# Mutations in a minibinder against a Jatrophihabitans helix-turn-helix regulator

The target, a helix-turn-helix transcriptional regulator from an unclassified Jatrophihabitans, or possibly one domain of it: MQLRSRQALADYIDLLGLSERQVARSAGLSHSTVNHLVTGRRVSCSLRTAMAIERVLDCPPGLLFAPDTDADRLALSRLWSRSDARGNPDSGADSQQR

The starting design, a 93-residue minibinder: MSEEKKEAEKFLKKLKEKIQKAKKEGDIEKAKKLLWIYIYLVRAFAVLGGEDSDKEEAKKFIEEAKEVVKNFFPDDDDLKKKLEKLEKILKSL

In silico complex, binder last:
Amino acid sequence: MQLRSRQALADYIDLLGLSERQVARSAGLSHSTVNHLVTGRRVSCSLRTAMAIERVLDCPPGLLFAPDTDADRLALSRLWSRSDARGNPDSGADSQQR
Amino acid sequence: MSEEKKEAEKFLKKLKEKIQKAKKEGDIEKAKKLLWIYIYLVRAFAVLGGEDSDKEEAKKFIEEAKEVVKNFFPDDDDLKKKLEKLEKILKSL
């Protein structure tokens, strides 16, 4: 997963009145992981990291992070379907994961 | 640079101003929804420079932005008109 815009991520966190440490705690990530994305020291992360951040920020999946690979695109597409039609079906319900 | 691109940039700037205004008023949910629209539109124009399927992806981002406006800003005629204009720009590509 690649961060679409460092500024958009920073603006979203600031909008919610959260600190980087609060985002990291809620997402189950290290503070340095979140800080490196926000400061531009890192522009890519795992799918799990991207999903965790977007969930904490309560934004649509894929708003802030772009898929780097076809595997990421497929995983993001499954999340989009999950949030729209069936409420909250998660990992293990469908064979299209991973 | 096309006149359509200038019009899109003007709208994006105005949208950022709306976000800041909503934040100042303490209406964080409104500011969040406006930020969703803003990010979707920035994404749509970013992918228009692509060659392969990026026009389809741009259309998806425009449709997502329209859905947010429909659901959360149904009475904002200026926002609706500007979004319809951007959609026409996309169709002309």

The binder's second helix lies across the target's helical residues A8, Y12 and L15 and its loop residues C59, P60 and L63. The target's R4, D14 and D58 add charge around this largely hydrophobic site. All structures and effects here come from computer prediction, and none has been confirmed by experiment.

## K32F + E64Y

The mutant K32F + E64Y is predicted to bind far worse than the starting design. Binder K32, on helix 2, originally rests against the target's Y12 and forms a salt bridge with D58, while binder E64, on helix 3, lies against W80. With both made aromatic, no reliable pose emerges. Phenylalanine cannot pair with D58, a plausible cost, but either mutation could be responsible.

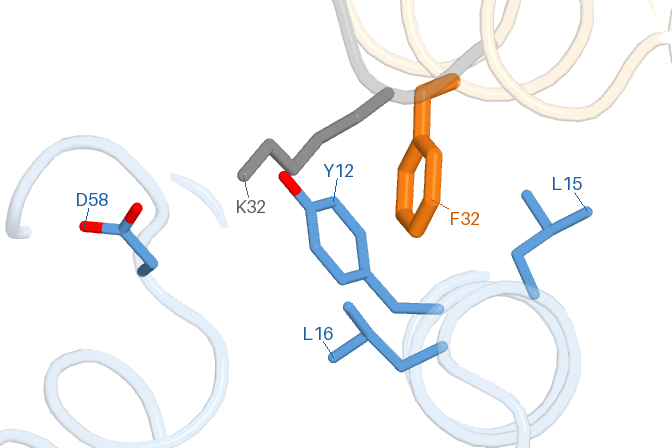
K32F near the target's Y12, L15, L16 and D58, with the old side chain gray, the new one orange and target residues blue. Only one of the repeated predictions is pictured each time, with dashes for its possible hydrogen bonds; the discussion ignores those that don't recur across predictions.

## A31Y

For A31Y alone, the predicted effect is strongly negative. The binder's A31 sets its methyl group from helix 2 against the target's L15, and the tyrosine version cannot be placed with confidence. The ring may be too bulky for the starting arrangement, so the alanine stays.

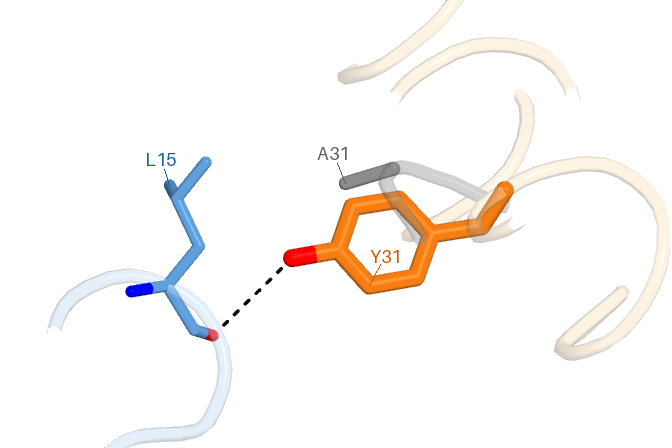
A31Y beside the target's L15.

## F61L + D77K

F61L + D77K is predicted to bind better and becomes the best design so far. Binder F61, on helix 3, only grazes the target's R4, and L61 makes no lasting contact. Position 77, on helix 4, has none before or after its charge reversal. The binder shifts, bringing its L35 onto the target's L15 as its I28 draws back. The benefit appears indirect and cannot be assigned to either mutation, and both are carried forward.

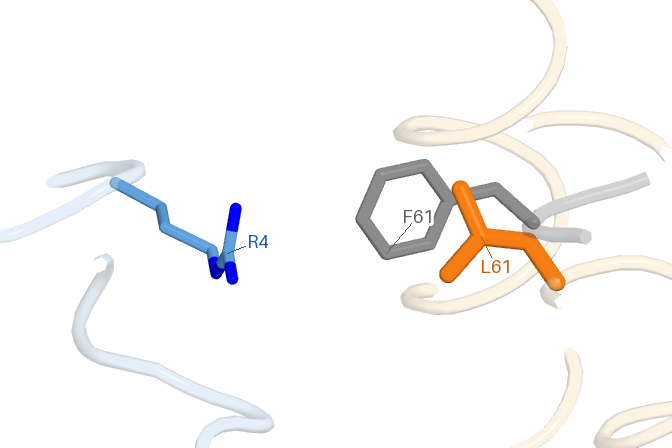
F61L and the target's R4.

## W36Y + N71S

With W36Y + N71S, predicted binding is far worse than for the best design so far. Binder W36, on helix 2, hydrogen-bonds to the target's Y12 and nestles among Y12, C59, P60 and L63, whereas binder N71, on helix 3, has no regular partner. The mutant has no dependable pose. A smaller ring probably cannot replace the indole's broad surface, though the serine may contribute.

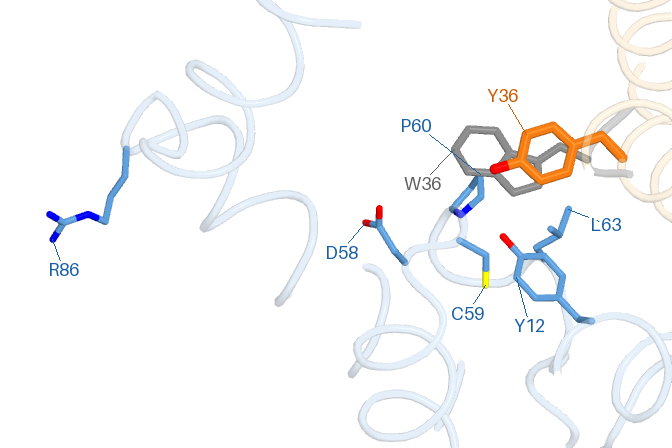
W36Y among the target's Y12, D58, C59, P60, L63 and R86.

## K32E + L35V + R43M

The predicted effect of K32E + L35V + R43M is also strongly negative. All three lie on helix 2, and the mutant's pose is too uncertain to read. Glutamate would face the target's D58 with a like charge, and valine shortens a side chain that reaches Y12 and L15. Methionine removes a positive charge beside the target's R4, but any relief is hidden in the combined result.

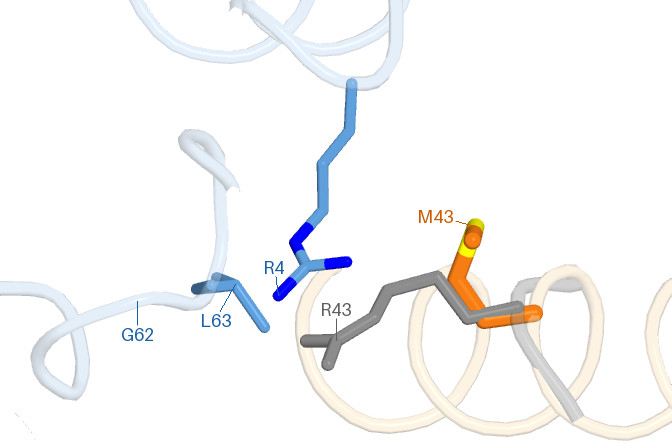
R43M near the target's R4, G62 and L63, with the mutant laid onto the earlier design's pose.

## F72H

F72H leaves predicted binding about the same and is not kept. At this position on helix 3, neither phenylalanine nor the more polar histidine holds a consistent contact with the target. The pose moves, but no interaction is traded.

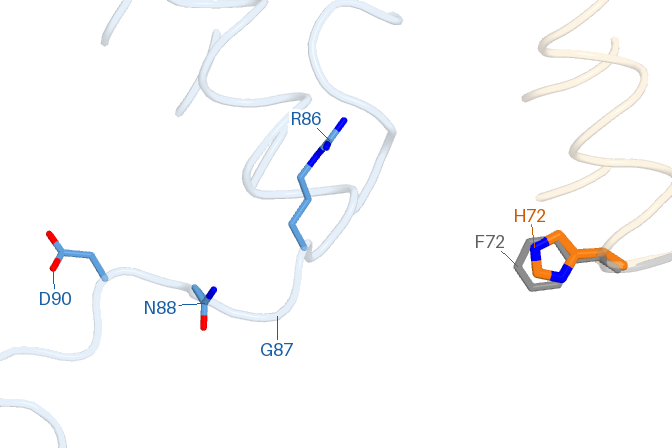
F72H with the target's R86, G87, N88 and D90.

## I28L + R43Q + E64K

For I28L + R43Q + E64K, the predicted effect is neutral. On helix 2, leucine at 28 brushes the target's L15 much as isoleucine does, and position 64 stays clear of the target with either charge. Binder Q43 keeps arginine's packing against the target's R4, drops the like charge and hydrogen-bonds to the R4 backbone. Binder E57 also pairs with R4 in the shifted pose. These attractive contacts bring no net gain, and the mutant is set aside.

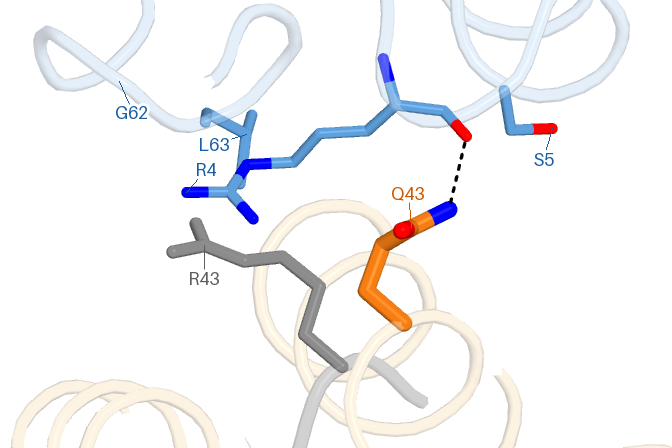
R43Q beside the target's R4, S5, G62 and L63.

## K23M + I28N + R43F

K23M + I28N + R43F is predicted to bind worse. Binder K23, on helix 1, forms a salt bridge with the target's D14 and leans on L15, whereas methionine offers only packing, on L15 and L16. Binder N28 loses touch with the target, and F43 lies against R4 and S5. As the pose moves, binder A31 leaves L15 and K32 slides from Y12 to L16. The lost salt bridge may matter, but it is not tested separately.

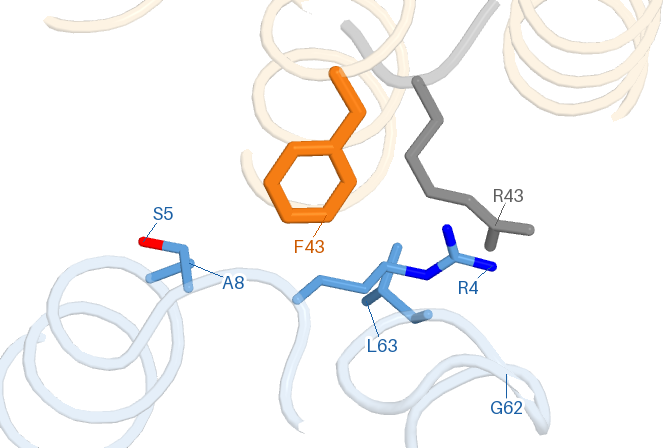
R43F with the target's R4, S5, A8, G62 and L63.

## K23Q + W36Q + E64Q

The predicted effect of K23Q + W36Q + E64Q is negative. Binder Q23 gives up the target's D14 and L15 for L16, and Q64, like the glutamate, stays out of contact. Binder Q36 retains only P60, losing the tryptophan's hold on Y12, C59 and L63. The binder resettles with its I19 and Q20 on L15, while its A31 and K32 leave L15 and Y12. Loss of the indole is a likely cause, though the other mutations may share in it.

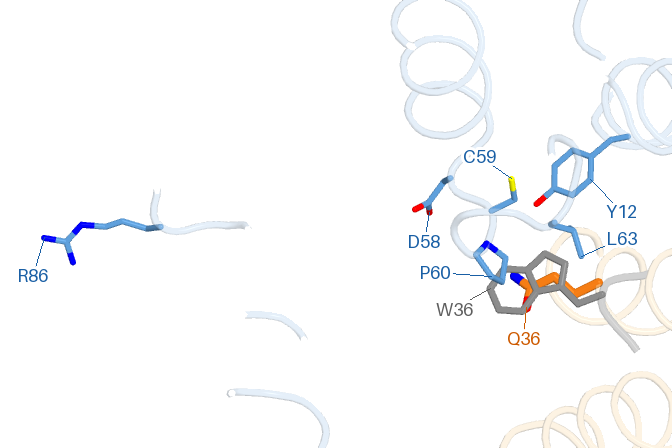
W36Q among the target's Y12, D58, C59, P60, L63 and R86.

## I39V

I39V makes no appreciable difference to predicted binding, so isoleucine remains. On helix 2, valine preserves the contacts with the target's A8 and L63 and adds L64, suggesting that either branched hydrophobic residue fits. Binder I19 and Q20 again move onto L15 as A31 and K32 leave L15 and Y12, so that rearrangement need not be costly in itself.

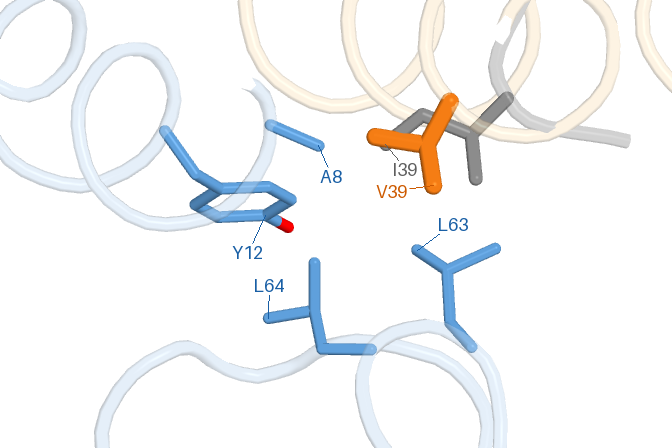
I39V with the target's A8, Y12, L63 and L64.

## R43Q + E64K

R43Q + E64K is predicted to bind about as well as the best design so far and is not adopted. Binder Q43 lies against the target's R4, this time without a hydrogen bond, and K64 just reaches W80. Removing the like charge at 43 appears insufficient, unless the lysine masks a benefit.

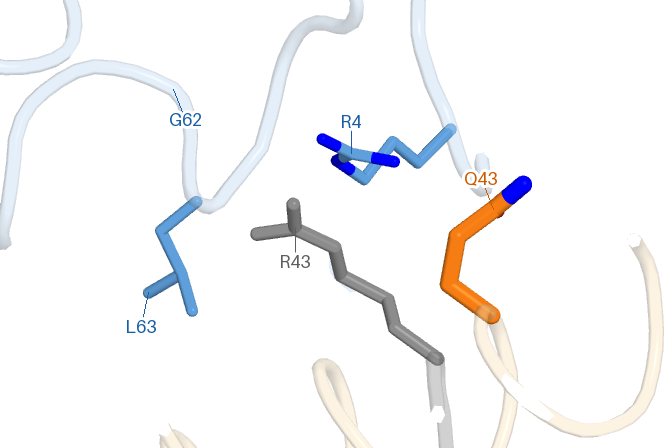
R43Q near the target's R4, G62 and L63.

## E64K

On its own, E64K has a neutral predicted effect and is dropped. The binder's lysine skims the target's W80, where glutamate has no stable contact. Charge at this position seems to matter little, which implies that R43Q is also close to neutral in the preceding mutant.

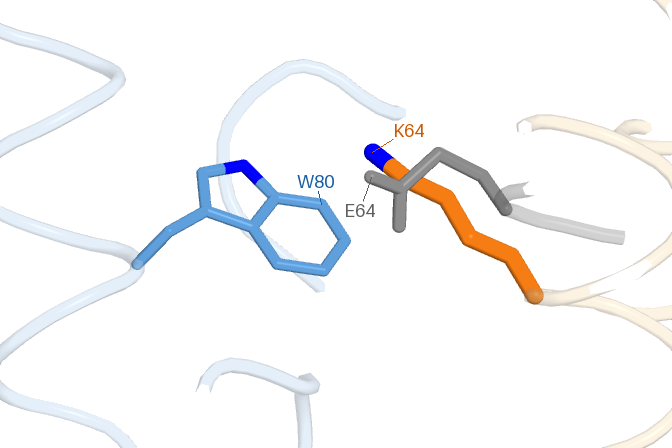
E64K and the target's W80.

## F72Q

Predicted binding is essentially unchanged by F72Q, and phenylalanine stays. The binder's glutamine, like the ring it replaces, finds no lasting partner on the target. Together with the histidine result, this suggests that position 72 need not be aromatic or hydrophobic in this design.

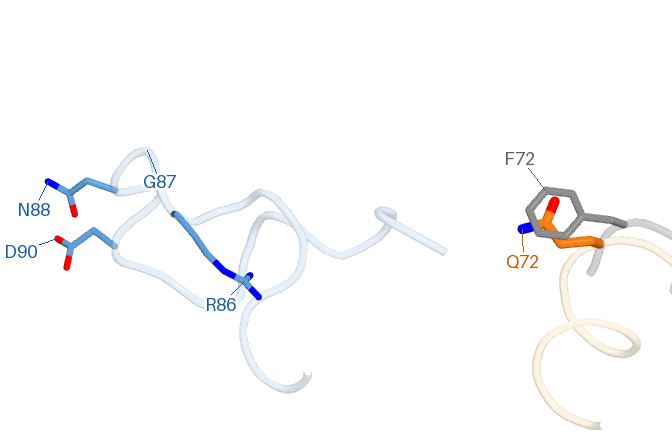
F72Q with the target's R86, G87, N88 and D90.

## A31Y + R43V

A31Y + R43V has little predicted effect either way and is not carried forward. Binder V43 keeps contact with the target's R4. Binder Y31 trades alanine's packing on L15 for a hydrogen bond to its backbone and packing on L16. In the new pose, binder K23 abandons D14 and L15 for the L16 backbone, and K32 leaves Y12.

The tyrosine that is so damaging in the starting design is tolerated here. Either R43V or the inherited F61L + D77K may allow a pose with room for it.

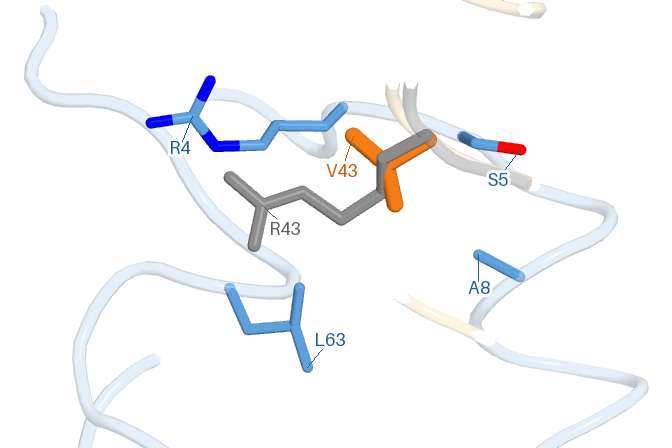
R43V near the target's R4, S5, A8 and L63, with the old binder laid onto the new pose.

## Y40Q

The single mutation Y40Q is predicted to bind worse. Binder Y40, on helix 2, rests on the target's L63, and glutamine still touches it after a shift in pose. The contacts alone therefore do not explain the loss, although a flexible amide probably covers this hydrophobic patch less well than a ring.

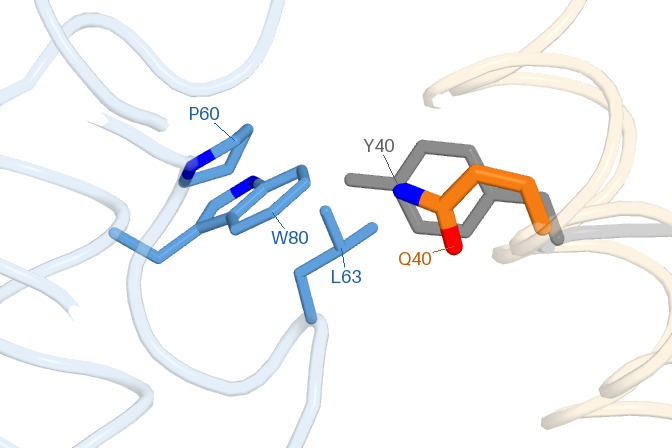
Y40Q with the target's P60, L63 and W80.

## R43N

The predicted effect of R43N is positive, making this mutant the best design so far. The binder's asparagine stays against the target's R4, sheds the like charge and hydrogen-bonds to the backbone of L63. The pose adjusts, and binder E57 forms a salt bridge with R4.

Glutamine also removes the charge, and in one mutant permits the same salt bridge, without a gain. The distinguishing feature is therefore probably the shorter amide's fit to the L63 backbone.

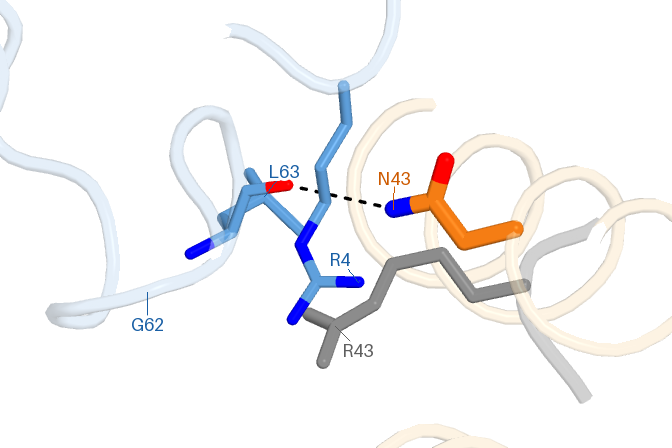
R43N beside the target's R4, G62 and L63.

## L12M + L35M + E64Q

L12M + L35M + E64Q is predicted to bind better still, and all three mutations are kept. Binder position 12, on helix 1, has no regular target contact as either residue. Binder M35 keeps leucine's contacts with the target's Y12 and L15 and extends to D11, while Q64 settles against W80, which glutamate only grazes. Binder A31 loses its contact with L15. Methionine's longer, flexible chain may suit the target helix, but no mutation is isolated, and E64Q also occurs in an earlier mutant with a negative predicted effect.

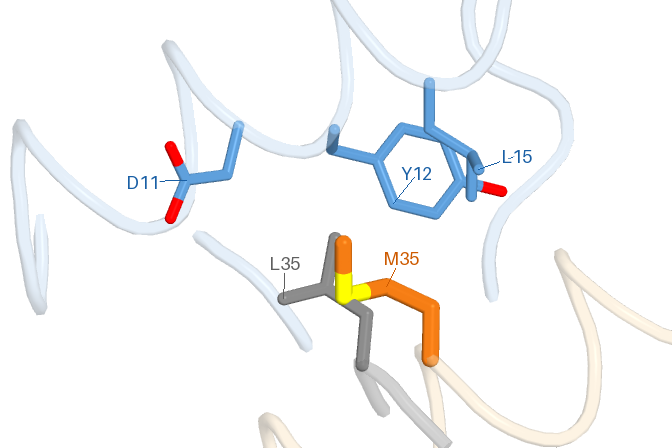
L35M with the target's D11, Y12 and L15.

## The resulting design

The best design overall carries L12M + L35M + R43N + F61L + E64Q + D77K. It is predicted to bind far better than the starting design, with a confidently modelled interface.

Its sequence: MSEEKKEAEKFMKKLKEKIQKAKKEGDIEKAKKLMWIYIYLVNAFAVLGGEDSDKEEAKKLIEQAKEVVKNFFPDDKDLKKKLEKLEKILKSL

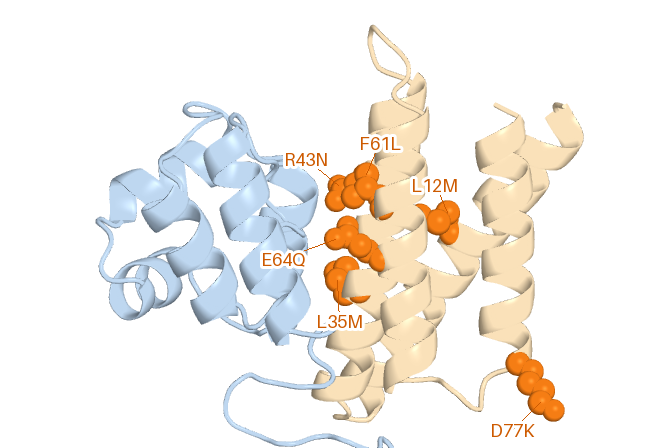
The whole final complex, with the target pale blue, the binder pale orange and side chains that differ from the start as orange spheres.

## What this target wants from a binder

The predictions favor a hydrophobic face on binder helix 2. Tryptophan at 36 spans the target's Y12, C59, P60 and L63, tyrosine at 40 covers P60 and L63, and isoleucine or valine at 39 meets A8 and L63. Methionine at 35 fits along D11, Y12 and L15, though its own contribution is unresolved.

Around that face, the favored design pairs binder K23, K32 and E57 with the target's D14, D58 and R4, respectively. The clearest single gain comes from asparagine at 43, a short, neutral side chain that can hydrogen-bond to the L63 backbone. On helix 3, binder Q64 and E67 lie against W80, and N71 and F72 reach the target's D84 to G87 loop, although the case for particular side chains there is weak.

The predictions argue against glutamine at 40 and, from combined mutants only, against shrinking W36 or removing the positive charge at 32. A bulky residue at 31 is a risk that depends on the rest of the binder.